Side-chain substitutions in a minibinder against a helix-turn-helix transcriptional regulator

The site on this helix-turn-helix transcriptional regulator from the Terrabacteria group mixes exposed phenylalanines and aliphatic side chains with lysines, glutamates and asparagines. A binder must cover the nonpolar surface while accommodating the polar groups around it. The starting design is a 74-residue minibinder with two helices.

Target sequence: MNNKKLLGQRIKELRKKSNLTQEKLAELIDIETGSLSGIESGRHFPSLPTLEKIALKLNIEMKALFEFNHLVNIDSMKKNIIKNIDKLGDNEIKFIYKFFEDFKE

Starting binder sequence: DDEEEDEEELEELELRMEVFIRIKVLMSEYVRRLLKGAGGPRRRELLEKWEEFNEEFEELLEELIRERERARRQ

Predicted complex (target, then binder):
């Protein structure tokens, strides 16, 4: 499962907790319902303005949109990370290195 | 040619974002395991560090999203 699908599932999950239909949330964030459907299904990655509007209208912090540990296949993630680690920029690599230094057992 | 180059840049940025998000998910799982085994001062220290880490992650992810938006508009 890729990250667009995980993000989409998380958005759908949070929208349903707010008792909103796709049509109603799309109206609130000023996009077409089809666009929201594409985001929730993982066909499209949302723009930053769209992510900000979603967080605002759902009354959550932006980081909550990326809290989808319960949806994750770990083995698939490891394979993807190993295959594509070279795509990360210097700041992402420094961030990851700092994490492992800061969170040693 | 320009359209192919622009689409290739967008795909690379999207892959970069996907990998970064996947790594964050693994980090969250690792921290959850550490918290289950920690108590008292160690647990408080881990929670404070994790909060700061999450703020930094959000800032970096927002910058990646802005880079993608700029590439898409070109």
């Amino acid at each position: 499962m890729n990250n667009k699908k995980l993000l989409g599932q998380r958005i759908k999950e949070l929208r349903k907790k707010s008792n909103l239909t796709q049509e109603k949330l799309a109206e609130l964030i000023d996009i077409e319902t089809g666009s929201l459907s594409g985001i929730e299904s993982g066909r499209h990655f949302p723009s930053l303005p769209t992510l900000e509007k979603i967080a605002l209208k759902l009354n959550i912090e932006m980081k909550a949109l990326f809290e989808f540990n319960h949806l994750v296949n770990i083995d698939s993630m490891k394979k993807n990370i190993i295959k594509n680690i070279d795509k990360l920029g210097d700041n992402e690599i420094k961030f990851i290195y700092k994490f492992f230094e800061d969170f040693k057992e | 040619d320009d359209e192919e180059e622009d689409e290739e840049e967008l795909e690379e940025l999207e892959l970069r974002m996907e990998v970064f998000i996947r790594i964050k998910v693994l980090m969250s799982e690792y921290v959850r395991r550490l918290l289950k085994g920690a108590g008292g001062p160690r647990r408080r220290e881990l929670l404070e560090k994790w909060e700061e880490f999450n703020e930094e992650f959000e800032e970096l992810l927002e910058e990646l999203i802005r880079e993608r938006e700029r590439a898409r508009r070109q």

All structures and binding effects here come from calculation, not from experiment. Each variant is built on the incumbent, the best design so far, and compared with it. Substitutions are always in the binder.

With Glu12→Met in the first helix, predicted binding is unchanged. Glutamate only grazes target Lys87, and methionine lies against it more fully, but this brings no evident gain. The starting design remains the incumbent.

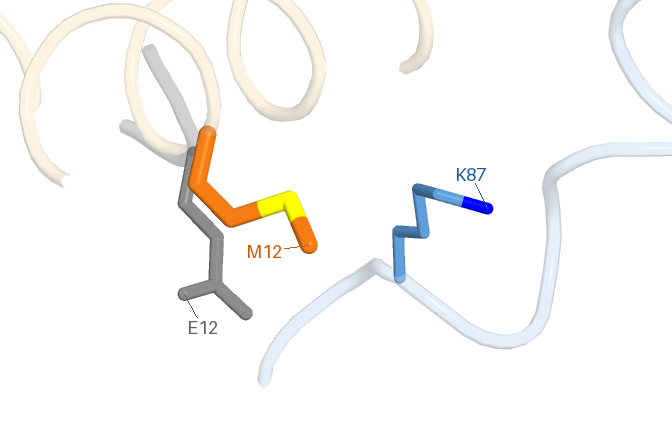
Glu12→Met beside target Lys87, with the old side chain gray, the new one orange and target residues blue. In every panel, a dashed line is a polar contact in that particular model; the discussion ignores those that don't recur across predictions.

Glu18→Asn with Leu26→Val also leaves computed binding about level. Asn18 keeps the hydrogen bond to the backbone of target Asn3 and adds another to that residue. The shorter Val26 retains target Ile81 but trades Ile74 and Met77 for Lys78. Neither substitution is kept.

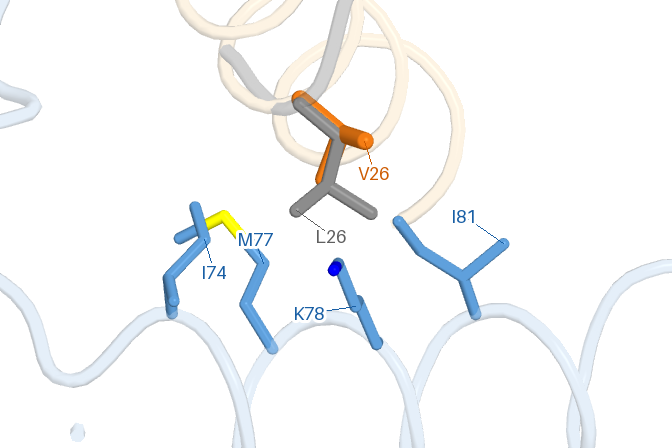
Leu26→Val with target Ile74, Met77, Lys78 and Ile81.

The variant combining Arg22→Thr and Lys49→Trp is neither favored nor disfavored by the calculation. In the incumbent, Arg22 contacts target Asn3, Met77 and Ile81 and hydrogen-bonds to Asn80, while Lys49, in the second helix, rests on target Phe103. The variant cannot be placed reliably, so its contacts are unknown and it is set aside.

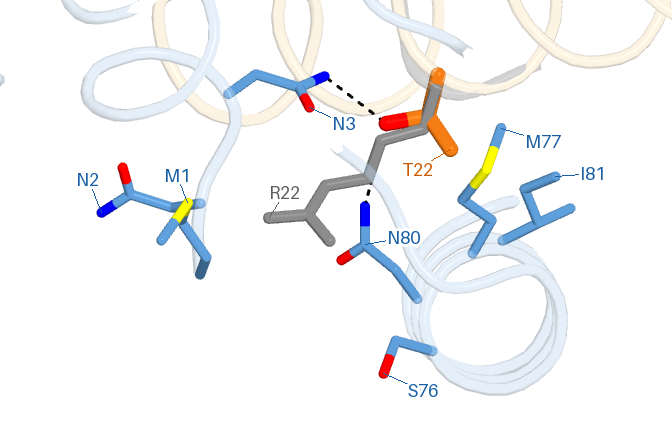
Arg22→Thr among target residues including Asn3, Met77, Asn80 and Ile81.

Lys24→Tyr improves predicted binding and becomes the incumbent. Lysine has no stable partner, whereas tyrosine lightly contacts target Lys63, Phe66 and Glu67. An aromatic ring may suit the neighborhood of Phe66, although such faint contact explains the gain only partly. Elsewhere, binder Arg68 reaches target Phe45, and binder Tyr30 loses its packing against target Phe103.

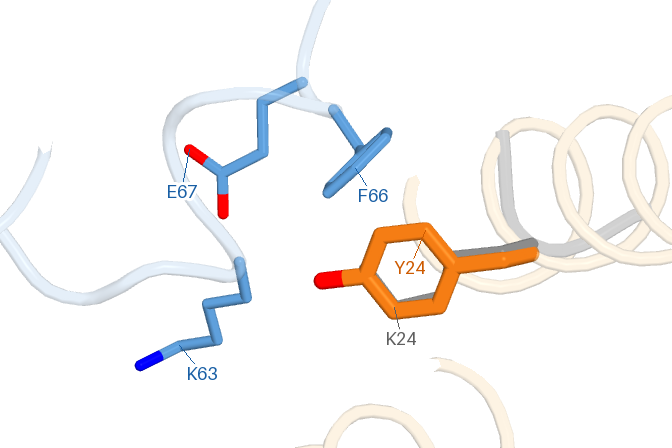
Lys24→Tyr near target Lys63, Phe66 and Glu67.

Phe53→Arg together with Glu58→Val, both in the second helix, makes no appreciable difference to computed binding. Arg53 forms a salt bridge with target Asp102 but loses Phe103 and sits near the like charge of Lys98. Val58 removes a negative charge near target Glu61 and exchanges a hydrogen bond to the Lys63 backbone for packing against Met62 and Lys63. The pair is not retained.

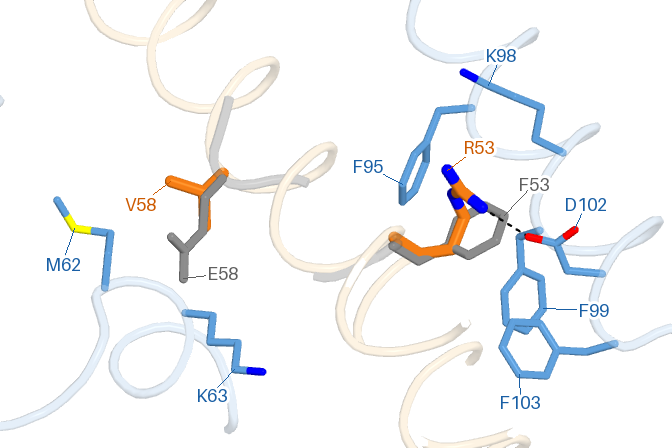
Phe53→Arg and Glu58→Val with target Met62, Lys63, Phe95, Lys98, Phe99, Asp102 and Phe103.

Predicted binding holds steady after Arg32→Ala and Asn54→Gln. Alanine gives up only a marginal contact with target Asn69, and glutamine meets target Lys63 as asparagine does. A salt bridge from binder Glu56 to target Lys98 also disappears without evident cost. The incumbent stands.

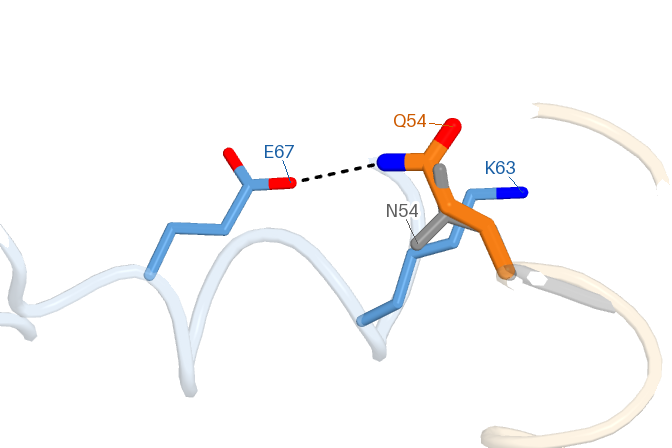
Asn54→Gln beside target Lys63 and Glu67.

Phe53→Arg alone is about as good a predicted binder as the incumbent. Arginine still lies along target Phe95, Lys98 and Phe99, and its salt bridge to Asp102 may offset the lost Phe103 contact and the repulsion from Lys98. Phenylalanine stays.

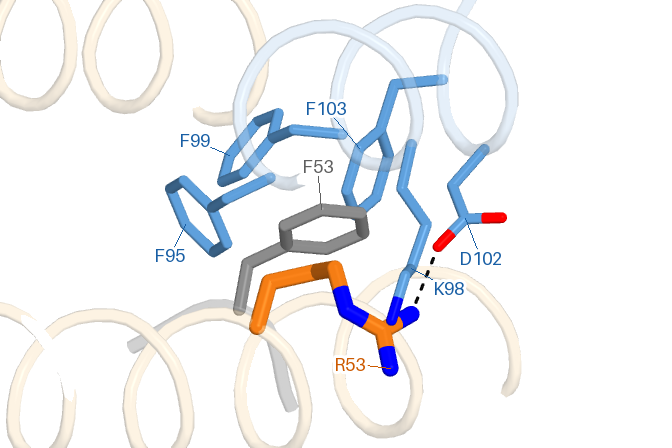
Phe53→Arg with target Phe95, Lys98, Phe99, Asp102 and Phe103.

Phe53→Tyr likewise leaves predicted binding unchanged and is not adopted. The ring preserves the packing of phenylalanine, and tyrosine adds hydrogen bonds to target Asp102 and the backbone of Lys98 and Phe99. These may merely repay the cost of stripping water from the polar groups.

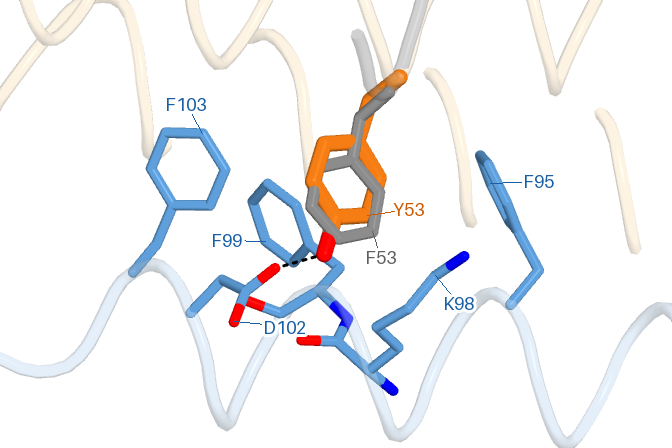
Phe53→Tyr against target Phe95, Lys98, Phe99, Asp102 and Phe103.

Computed binding goes up with Arg22→Asn and Glu62→Asp, and both are carried forward. Asn22 stays against target Met77 and Ile81 and hydrogen-bonds to Asn80, whereas arginine in the incumbent bonds to the Met1 backbone. Asp62 keeps target Leu48 but no longer approaches the like charge of Glu52. A compact amide and reduced repulsion could each contribute, and the variant does not separate them.

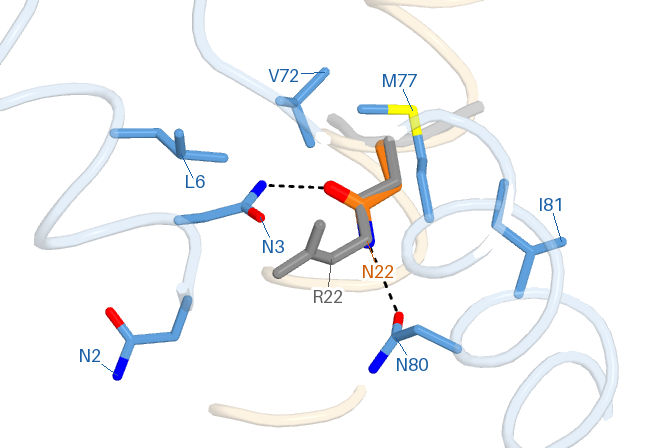
Arg22→Asn among target residues including Asn3, Met77, Asn80 and Ile81.

Met17→Arg gives a better predicted binder, which becomes the incumbent. Both side chains lie against target Phe45, and binder Glu12 now settles against target Lys87. Arginine can form a cation–π interaction with an aromatic ring, but the contacts themselves do not establish the cause.

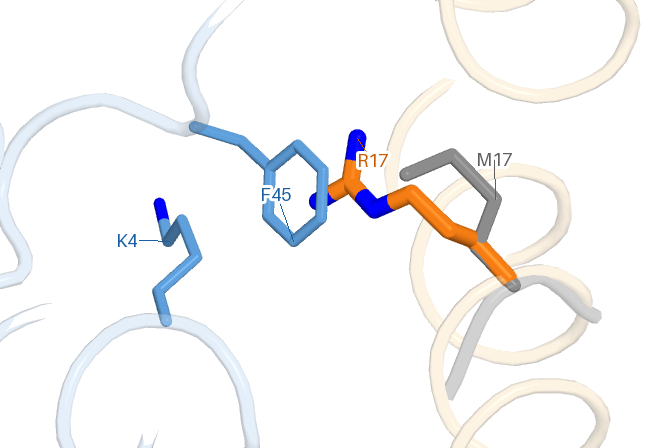
Met17→Arg near target Lys4 and Phe45.

Met27→Phe with Glu29→Met sharply reduces predicted binding and is rejected. Phe27 keeps target Ile96 and Phe99 but exchanges Phe95 for Phe100, and binder Tyr30 loses its hydrogen bond to the target Phe103 backbone. Met29 contacts target Asn69 and Ile74, where glutamate only brushes Asn69. The rigid ring may fit this aromatic cluster less well than flexible methionine, though either substitution could be responsible.

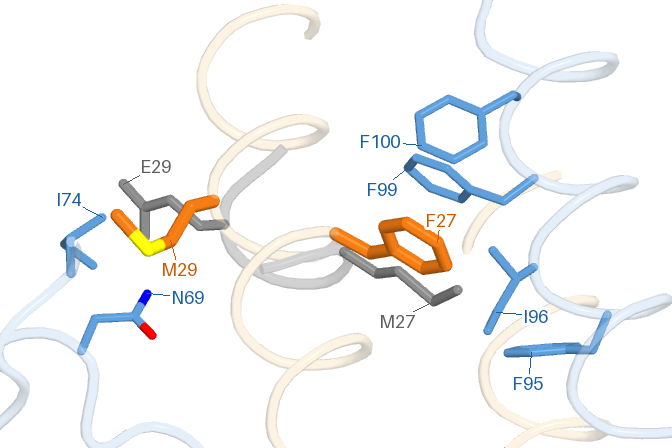
Met27→Phe and Glu29→Met with target Asn69, Ile74, Phe95, Ile96, Phe99 and Phe100.

The calculation strongly disfavors Arg16→Ala with Asn54→Asp, and the incumbent is kept. Arg16 runs along target Lys87 and Leu88 and forms a salt bridge with Glu92, but alanine reaches only Lys87. Asp54 loses a faint contact with target Lys63. Removing arginine is the likelier cause, although the new negative charge may also matter.

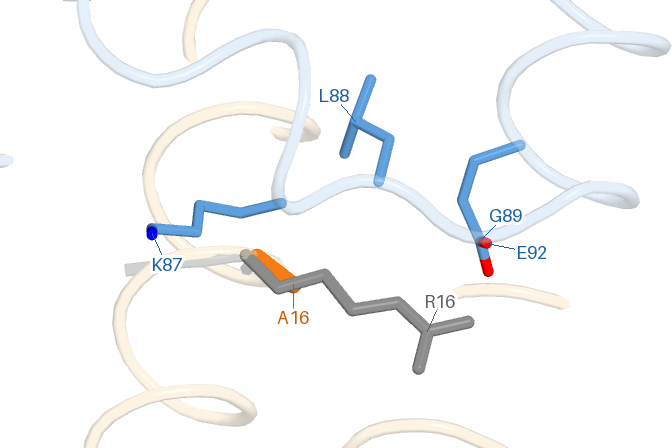
Arg16→Ala beside target Lys87, Leu88, Gly89 and Glu92.

Asn22→Met combined with Asp62→Ser is expected to hurt binding and is not kept. Methionine contacts target Asn3, Met77, Asn80 and Ile81 but cannot reproduce the hydrogen bonds that asparagine now makes to Asn3 and Asn80. Ser62 still touches target Leu48. The lost bonds are a plausible cause, though the serine is not tested separately.

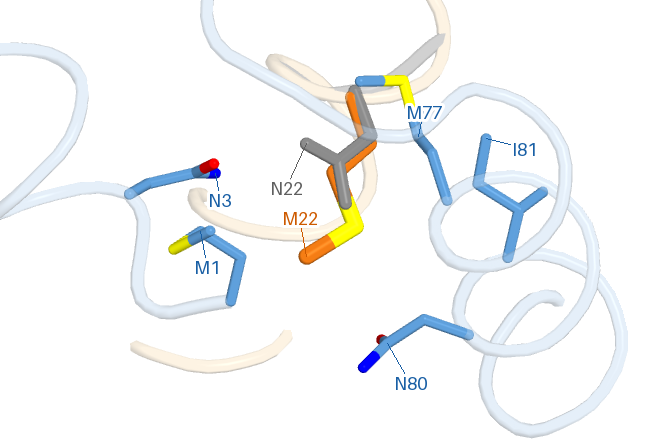
Asn22→Met with target Met1, Asn3, Met77, Asn80 and Ile81.

Leu26→Phe and Phe57→Asn together make a far poorer predicted binder, which is discarded. In the incumbent, Leu26 sits against target Met77 and Ile81, and Phe57 against target Phe66. The variant has no dependable modelled arrangement, so crowding at position 26 and lost aromatic packing at 57 remain conjectures.

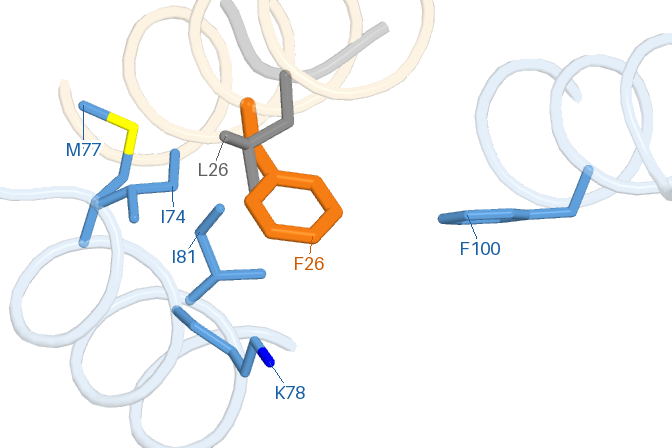
Leu26→Phe near target Ile74, Met77, Lys78, Ile81 and Phe100.

Computed binding goes down steeply with Tyr24→Asp and Ile65→Leu, and the pair is rejected. Tyr24 had come to rest on target Phe66, and Ile65 on Phe45 and Ser47. The binder now shifts, with Asp24 forming a salt bridge to target Lys16 and Leu65 grazing Asn19. Its contacts with target Asn3, Lys4 and Phe45 are lost. A carboxylate probably suits the Phe66 surface poorly, but the shift cannot be assigned to one substitution.

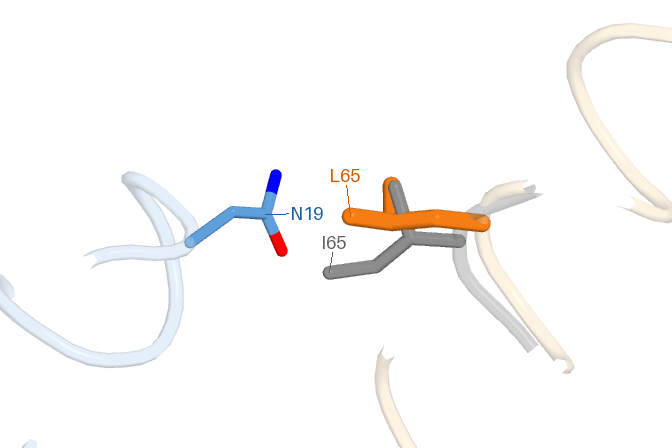
Ile65→Leu near target Asn19, with the old binder laid onto the new pose.

Glu29→Met with Glu58→Val is favored by the calculation and becomes the incumbent. Met29 again contacts target Asn69 and Ile74, and binder Arg32 gains a hydrogen bond to Asn69. Val58 keeps target Met62, adds Leu48 and removes a like charge near Glu52. Both replace an acid beside nonpolar surface, but neither is isolated. The result suggests that Phe27 caused the earlier loss in its pairing with Met29.

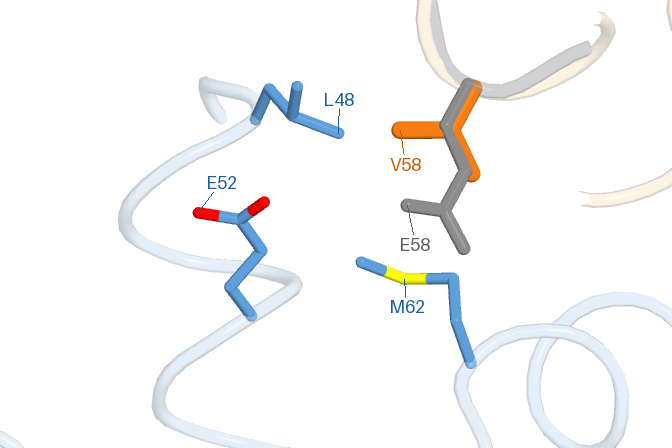
Glu58→Val with target Leu48, Glu52 and Met62.

This variant is the best overall. It carries Met17→Arg, Arg22→Asn, Lys24→Tyr, Glu29→Met, Glu58→Val and Glu62→Asp, has a confidently modelled interface, and is a far better predicted binder than the starting design.

Final binder sequence: DDEEEDEEELEELELRREVFINIYVLMSMYVRRLLKGAGGPRRRELLEKWEEFNEEFVELLDELIRERERARRQ

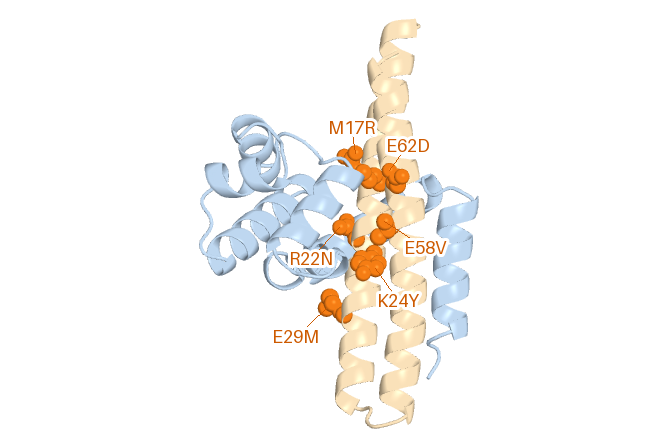
The whole final complex, with the target pale blue, the binder pale orange and side chains that differ from the start shown as orange spheres.

For this target, the predictions favor broad nonpolar coverage with well-placed polar partners. Binder Phe20, Met27, Tyr30, Trp50 and Phe53 cover the cluster of target Phe95, Phe99 and Phe103. Binder Ile21, Tyr24, Phe57 and Leu61 gather around target Phe66, while Ile23 and Leu26 meet target Ile81. Arginine is favored at binder position 17, beside target Phe45, and at 16, where it reaches target Glu92. Evidence from paired substitutions supports a small amide at 22 for target Asn3 and Asn80, nonpolar side chains at 29 and 58, and aspartate at 62. Position 53 accepts phenylalanine, tyrosine or arginine, and its extra polar bonds bring no computed gain.

The predictions argue against long acidic side chains near target Glu52. They also caution against bulky rings at binder positions 26 and 27, acids at 24 and 54, truncation at 16, methionine at 22 and loss of the ring at 57, although each of these was assessed only alongside another substitution.